# Minibinder design against a Bacillota helix-turn-helix transcriptional regulator

Target sequence: MTASHRVGRILRRYRLEHHLSQEAMADLCEISTRHYCDLENGCTNPKLDTVERVFDALHLSFCLLDRPDFHWTEEEI

Starting binder sequence: SMKAAFIKTLRRLIKFFADRDPDAAEWTKQLLEEAIKGPESELAKYIRKLPLILSLGEISAAEAAELRRRASQ

A model of the two together, with the target as the first chain:
Amino acid sequence: MTASHRVGRILRRYRLEHHLSQEAMADLCEISTRHYCDLENGCTNPKLDTVERVFDALHLSFCLLDRPDFHWTEEEI
Amino acid sequence: SMKAAFIKTLRRLIKFFADRDPDAAEWTKQLLEEAIKGPESELAKYIRKLPLILSLGEISAAEAAELRRRASQ
Repeated sequence: MTASHRVGRILRRYRLEHHLSQEAMADLCEISTRHYCDLENGCTNPKLDTVERVFDALHLSFCLLDRPDFHWTEEEI
Repeated sequence: SMKAAFIKTLRRLIKFFADRDPDAAEWTKQLLEEAIKGPESELAKYIRKLPLILSLGEISAAEAAELRRRASQ
């Protein structure tokens, strides 16, 4: 499973858990419904900026903050 | 420099993903292009995007620590 498919699975889980339509998800993410459906199905390789923006809109970036081993500070370089 | 170390880390990560996760490799290439083109004053902005790639690419904590350590040499 590729990273793009993982994005799609995360989005589908979020949508189903919150009882949302694909159109409602698209509105929350501020993208077209077609673009959202492509992301959810994992059949495109979205730009990184798109993935970041979508996850920020859904507050999913908090899940990614559980990676403290990747803290990269100016002092560590 | 910190920018040079970050760029080295990204190049190593691209090689790591190339045969494991082409999507993660492509995202890392996009981040590399941004980091190269952007001013050093915005380096923290680019560094903050790395955890997203590493999480979605399923890189382990041990692998990440090794890549970071080697880039600091």

All structures and effects on binding described here were predicted computationally, not measured.

## Helix 3, the loop after it and helix 1

Round 1 introduced I59→V, in the binder's loop after helix 3, and was predicted to strengthen binding. I59 had packed against the target's F70, whereas V59 made a backbone hydrogen bond to target R67, and binder L50 took up contact with F70. Since a backbone bond needs no particular side chain, the smaller residue may have helped by letting the loop settle differently. The variant became the parent sequence.

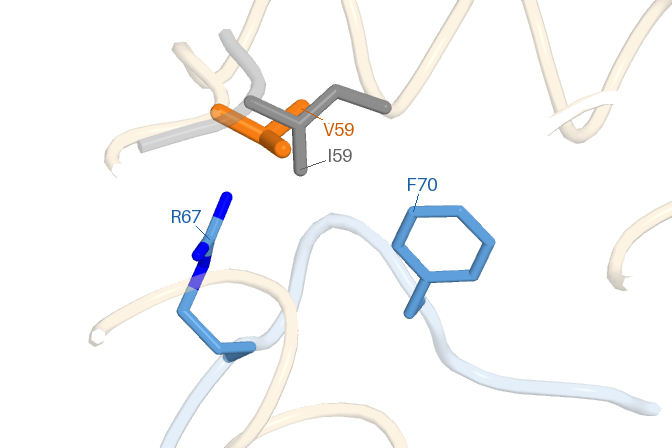
I59→V is shown near target R67 and F70, with the old side chain in gray, the new one in orange and target residues in blue. Each close-up shows one of several predicted models, with close polar atoms joined by dashes; the text goes by what most predictions agree on, which may be fewer bonds.

In round 2, P51→R in helix 3 lowered predicted affinity. The proline had rested on target L65, while the arginine only grazed target L64. Binder D21 also lost its salt bridge to target R6, and binder L50 left target F70. In this sequence the long, charged side chain apparently found nothing to replace the proline's packing, and it was not kept.

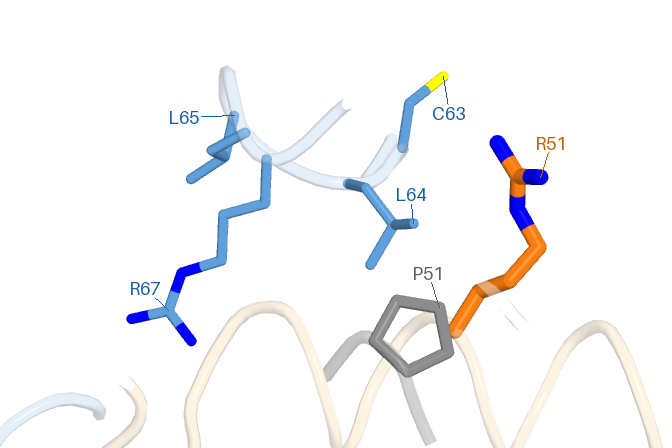
P51→R is shown with target C63, L64, L65 and R67.

Round 3 combined T9→I/L52→G and was computed to be strongly unfavorable. Binder T9, in helix 1, had packed on target W72, and L52, in helix 3, had sat among target L48, E52, F55 and L64. The variant could not be placed reliably on the target. Glycine removes that packing and tends to destabilize helices, making it the likelier cause, although neither mutation was tested alone.

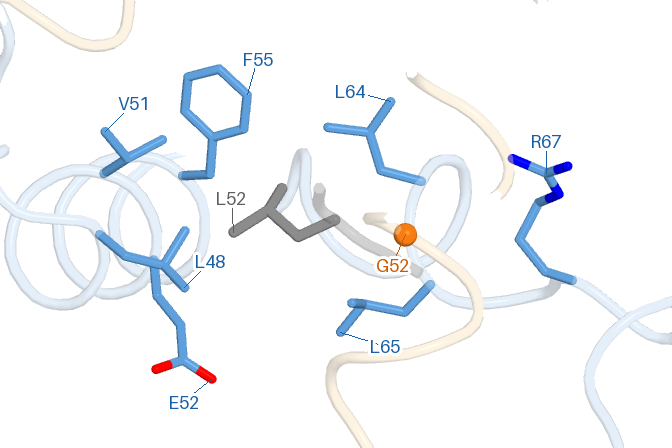
L52→G is overlaid on the earlier pose, among target L48, V51, E52, F55 and L64.

A5→L/S55→V, in round 4, left predicted affinity essentially unchanged. Binder position 5, in helix 1, only brushed target W72 with either side chain. In helix 3, V55 still packed on target L64 but lacked the serine's hydrogen bond to that residue's backbone. The added hydrophobic bulk brought no evident benefit, and the parent sequence stayed as it was.

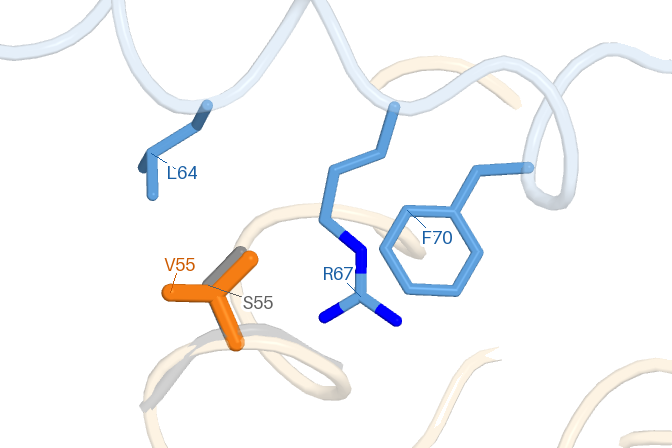
S55→V is shown beside target L64, R67 and F70.

## The charged contacts and position 55

With D21→E/K49→R, round 5 gave what was expected to be a stronger binder. In the loop before helix 2, E21 kept the aspartate's salt bridge to target R6 and its hydrogen bond to the backbone of target A3, but gave up packing on T2 and A3. In helix 3, K49 had paired with target D49, while R49 formed salt bridges to both D49 and E52, though it no longer packed on target L48.

Arginine's broad guanidinium group is well suited to spanning neighboring carboxylates, which may explain the gain, but the two mutations were not separated. Both were carried forward, even though binder D23 lost contacts with target T2, S4 and N45.

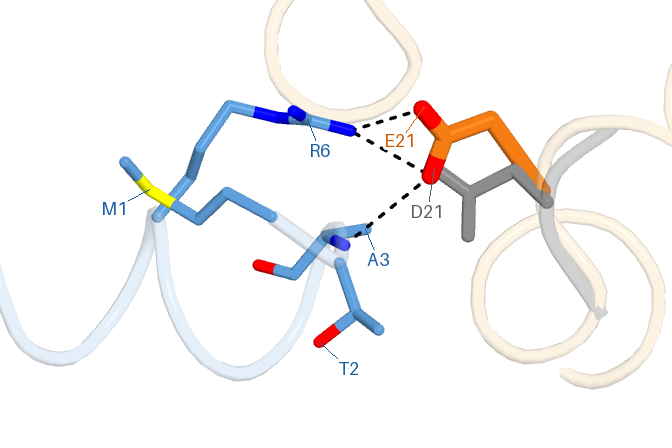
D21→E is shown near target M1, T2, A3 and R6, with the old binder overlaid on the new pose.

Round 6 tried S55→K, with no appreciable effect on predicted binding. In the current parent sequence the serine had only slight contact with target L64, and the lysine packed on target L65 instead. Together with round 4, this suggested a tolerant position in helix 3. The serine was retained.

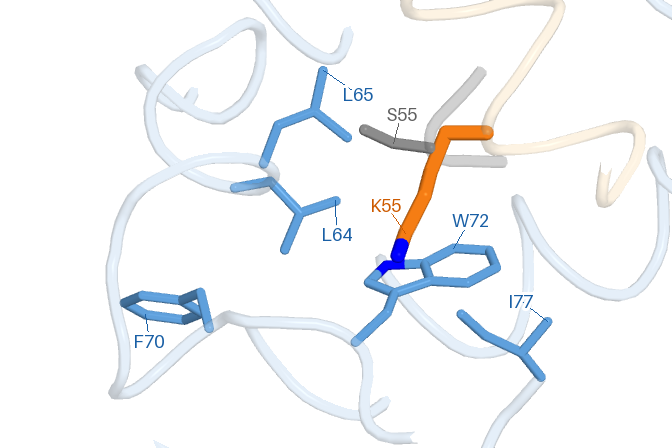
S55→K is shown with target L64, L65, F70 and W72.

## Helix 2 and its neighbors

Round 7, Q30→M/I47→M, was predicted to weaken binding. Binder Q30, in helix 2, had hydrogen-bonded to the backbone of target L48, whereas methionine made no lasting contact. In helix 3, M47 packed on target W72 and I77, where the isoleucine had merely skimmed I77. Binder W27 gained a hydrogen bond to target N45 but lost contact with V51. Losing the glutamine's bond may have outweighed the new packing, and the pair was dropped.

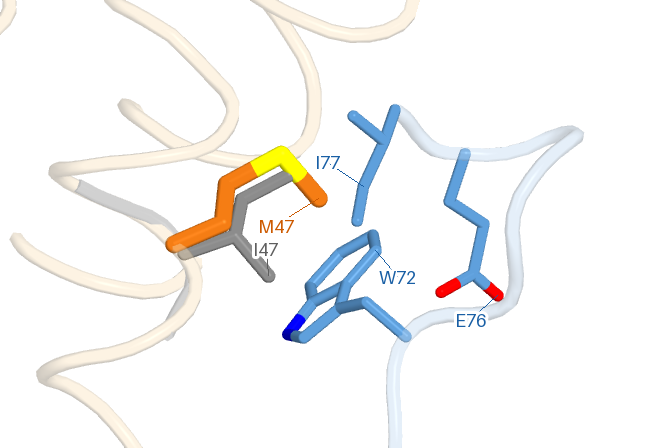
I47→M is shown against target W72, E76 and I77, with the old binder overlaid on the new pose.

Predicted affinity fell sharply with W27→Y in round 8. This helix 2 tryptophan had packed against target A3, V7, P46, L48 and V51 while hydrogen-bonding to the backbone of P46. With tyrosine, no dependable binding mode emerged. A smaller ring with a differently placed donor probably could not both fill the pocket and reach the backbone, as the indole had.

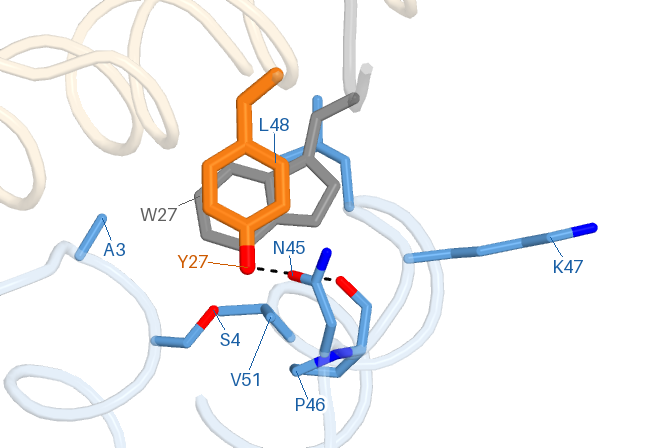
W27→Y is shown near target A3, N45, P46, L48 and V51.

Q30→W followed in round 9 and was expected to give a much weaker binder. The tryptophan packed on target L48 and D49, but the hydrogen bond to the L48 backbone was gone. Even the loss of a like-charge approach between binder E34 and target D49 did not compensate. As in round 7, the site appeared to value a well-placed amide over nonpolar surface.

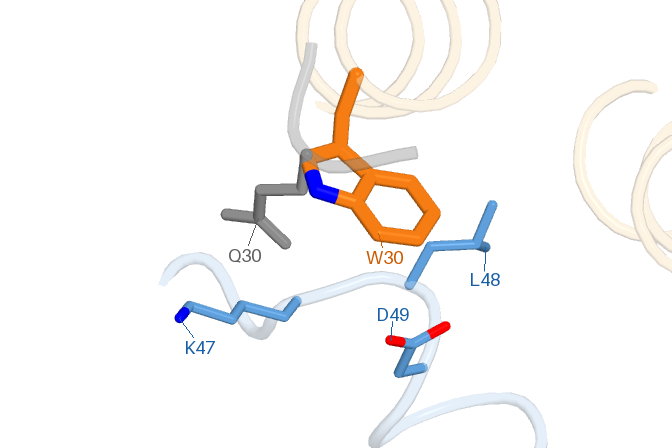
Q30→W is shown beside target K47, L48 and D49.

In round 10, the helix 3 pair R49→H/I53→F was computed to be highly unfavorable, and the binder's placement became uncertain. Histidine is shorter than arginine and mostly neutral, so it would be a poor partner for target D49 and E52. Phenylalanine may also have been too bulky where I53 had packed on target L48. Either mutation could have been responsible.

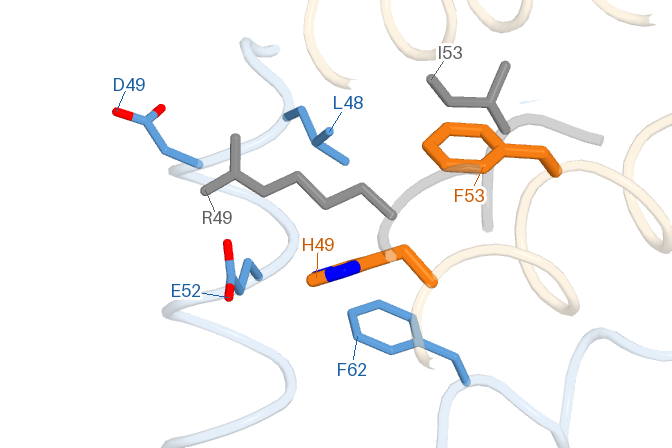
R49→H/I53→F is shown with target L48, D49, E52 and F62.

Round 11 made A24→M in helix 2, and predicted affinity decreased. The methionine packed on target A3, which the alanine had scarcely reached. Next to it, binder D23 exchanged a hydrogen bond to target S4 for one to the A3 backbone. The larger side chain may have shifted this end of the helix, but with packing also gained in helix 3, the contacts gave no clear explanation. Alanine stayed.

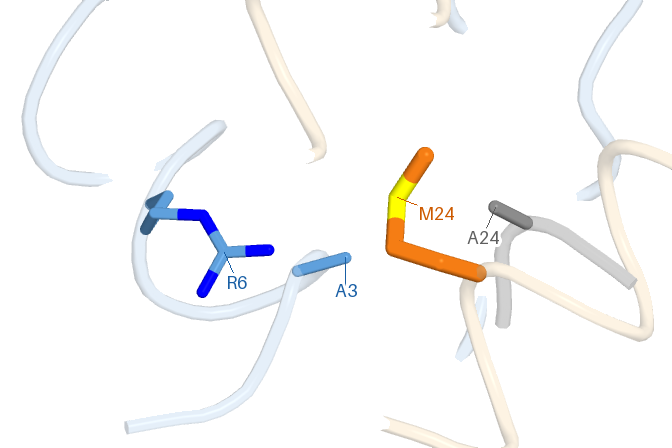
A24→M is shown next to target A3 and R6.

W27→L/P51→M, in round 12, was predicted to weaken binding greatly. The variant had no well-defined position on the target. Leucine could neither supply the tryptophan's hydrogen bond to target P46 nor cover as much of the pocket, and methionine replaced the proline that had rested on target L65. Round 8 made the loss of W27 a plausible cause, leaving the effect of M51 unknown.

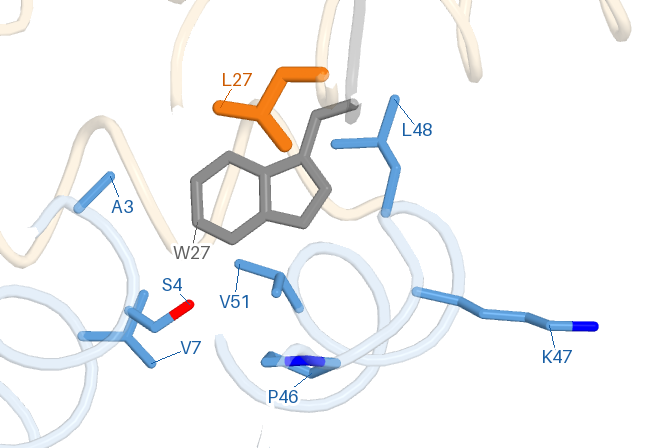
W27→L is overlaid on the earlier pose, among target A3, V7, P46, L48 and V51.

For round 13, Q30→E/R68→V brought a large drop in predicted affinity. No reliable complex was obtained. Glutamate resembles glutamine in shape but lacks its hydrogen-bond donor, and it would add negative charge near target D49. Binder R68, in helix 4, had only lightly touched target E75 and E76, although its charge may have suited that acidic stretch. The two effects could not be distinguished.

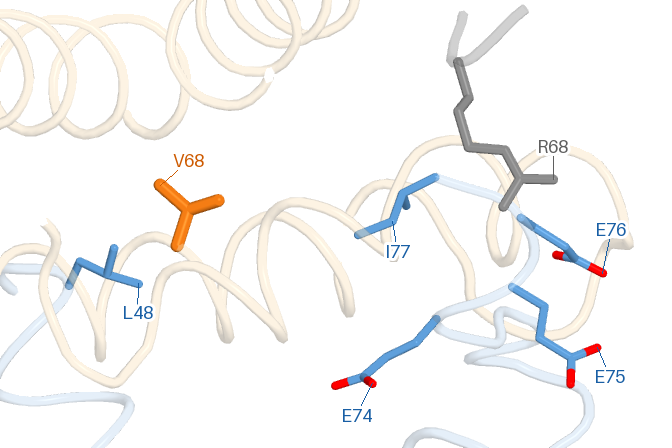
R68→V is overlaid on the earlier pose, near target E74, E75, E76 and I77.

## Along helix 3 and around the target's N-terminal helix

Round 14 introduced L50→F/L54→F, which was computed to be very unfavorable. Neither helix 3 leucine had held a consistent target contact in the parent sequence, so lost contacts did not explain why the variant had no convincing pose. The aromatic rings may have crowded the interface or disturbed the binder's own packing.

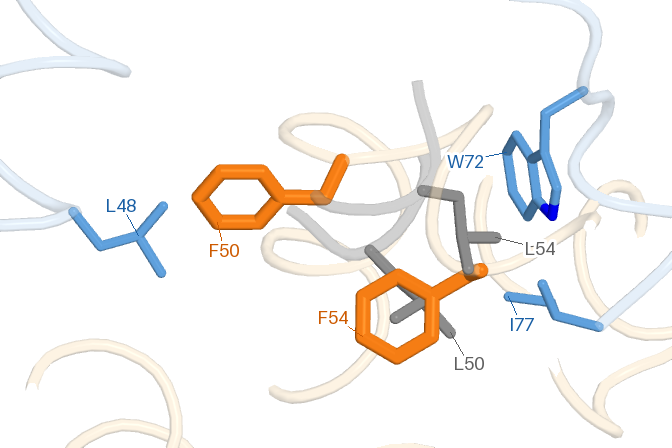
L50→F/L54→F is overlaid on the earlier pose, with target L48, W72 and I77.

A far weaker binder was also expected from E21→L/L50→P in round 15. Leucine could not form the salt bridge that binder E21 had made with target R6, and a new proline at position 50 risked distorting helix 3. Either could account for the lack of a trustworthy bound structure, and neither was kept.

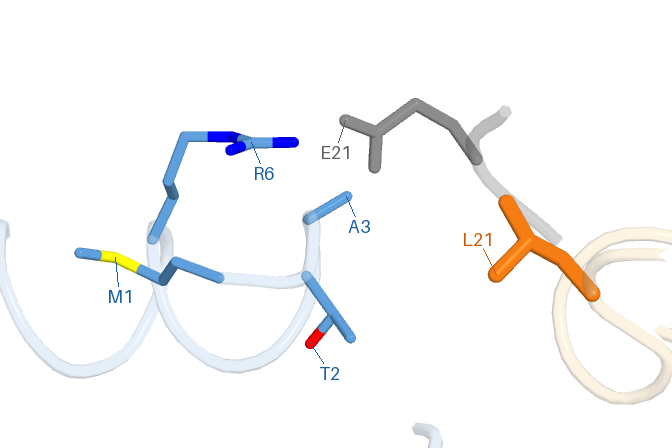
E21→L is overlaid on the earlier pose, beside target M1, T2, A3 and R6.

In round 16, L54→V made little difference to predicted affinity. The valine packed on target F70, whereas the leucine had had no persistent partner. A smaller aliphatic residue seemed acceptable at this helix 3 position, but the parent sequence kept its leucine.

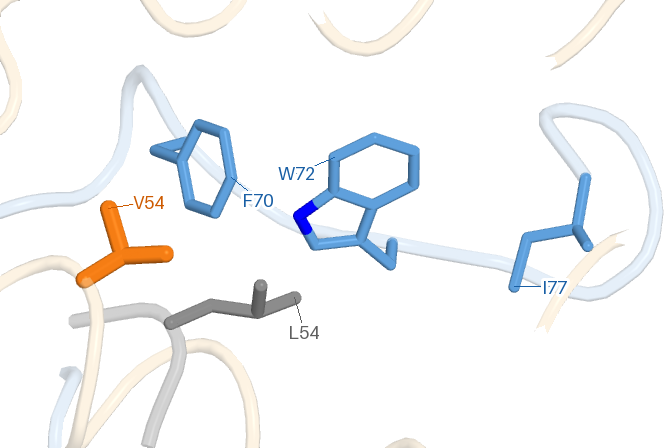
L54→V is shown near target F70, W72 and I77.

Round 17 made the same substitution at the end of helix 3, L56→V, and predicted affinity decreased steeply. Both residues packed on target V7 and made a backbone hydrogen bond to target R6, so the contacts alone did not explain the loss. The shorter, β-branched valine may have filled the space less well or suited the helix less.

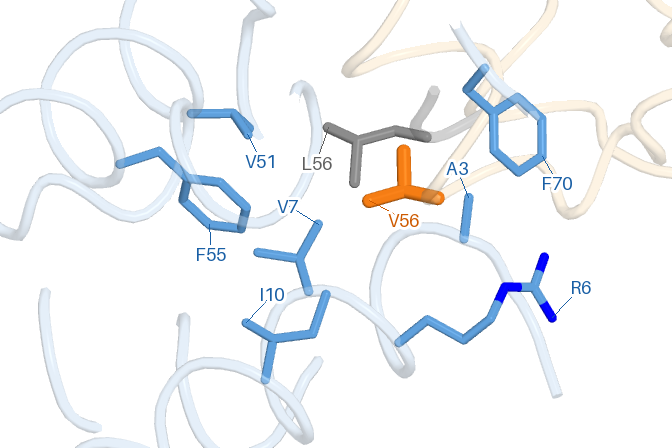
L56→V is shown among target R6, V7, I10, V51 and F55.

R49→N/L56→W, in round 18, was predicted to weaken binding severely. The model could not settle on a complex. Asparagine removed the charge that had paired with target D49 and E52, and tryptophan put a much larger group beside target V7. The result was consistent with a need for positive charge at binder position 49 and a close fit at 56, without isolating either.

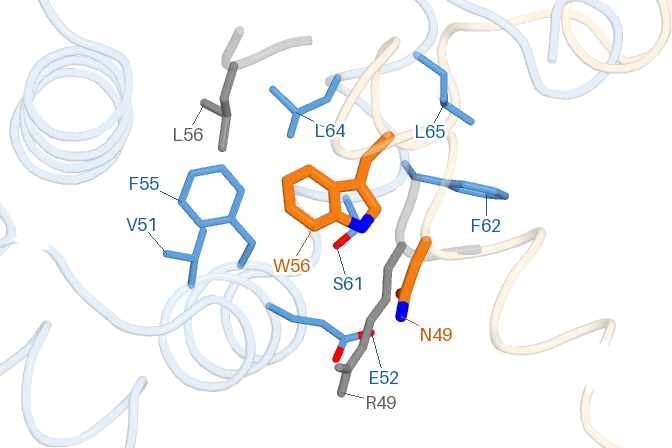
R49→N/L56→W is overlaid on the earlier pose, with target V51, E52, F55, L64 and L65.

Round 19 paired E26→N/P51→R and was computed to be favorable. In helix 2, E26 had made no stable target contact, whereas N26 hydrogen-bonded to target N45. In helix 3, the proline had packed only on target L65. R51 lay against L65, F70 and W72 and hydrogen-bonded to the backbones of L65 and W72. Binder R48 also gained salt bridges to target E52 and D56.

The same arginine had been computed to be unfavorable in round 2, when it found none of these partners. It was now accompanied by N26, E21 and R49, so its behavior probably depended on that context. The gain could not be assigned to either new mutation alone, and both were kept.

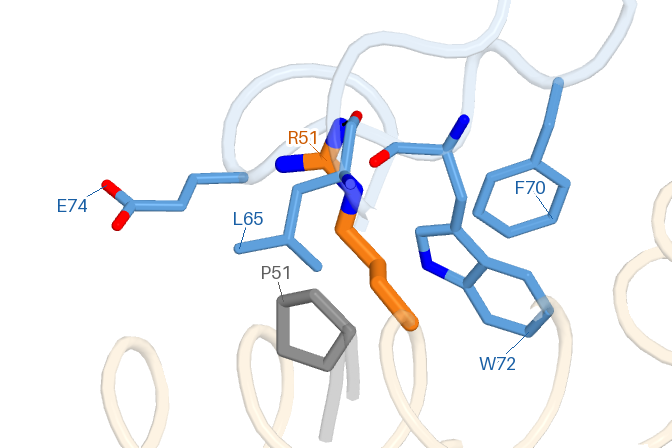
P51→R is shown with target L65, F70, W72 and E74.

## The interface as a whole

The best design carried D21→E/E26→N/K49→R/P51→R/I59→V. It had a confidently modelled interface and was expected to be a much stronger binder than the starting sequence.

Best binder sequence: SMKAAFIKTLRRLIKFFADREPDAANWTKQLLEEAIKGPESELAKYIRRLRLILSLGEVSAAEAAELRRRASQ

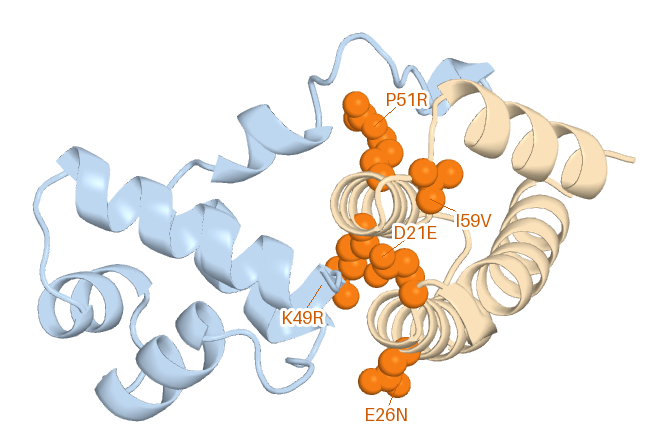
The whole complex is shown with the target in pale blue, the binder in pale orange and side chains that differ from the start as orange spheres.

The predictions favored a hydrophobic center built on binder W27, in the pocket formed by target A3, V7, P46, L48 and V51, and on binder L52, I53 and L56, against target V7, L48, F55 and L64. Tryptophan at 27 and leucine at 56 had the clearest support, since even conservative single mutations were computed to be very costly.

Around that center, the predictions favored complementary polar groups: an acid at binder position 21 for target R6, arginines at 48 and 49 for target D49, E52 and D56, and glutamine at 30 for the backbone of target L48. Asparagine at 26 and arginine at 51 were favored as a pair, reaching target N45 and the L65, F70 and W72 surface, respectively. Valine was preferred to isoleucine at 59, while 55 tolerated varied side chains and 54 accepted valine.

The changes to avoid were smaller residues at binder positions 27 and 56, loss of the amide at 30, and extra bulk at 24. On less direct evidence from paired mutations, the predictions also disfavored removing the charges at 21 and 49, or introducing glycine at 52, proline at 50 or large aromatics along helix 3.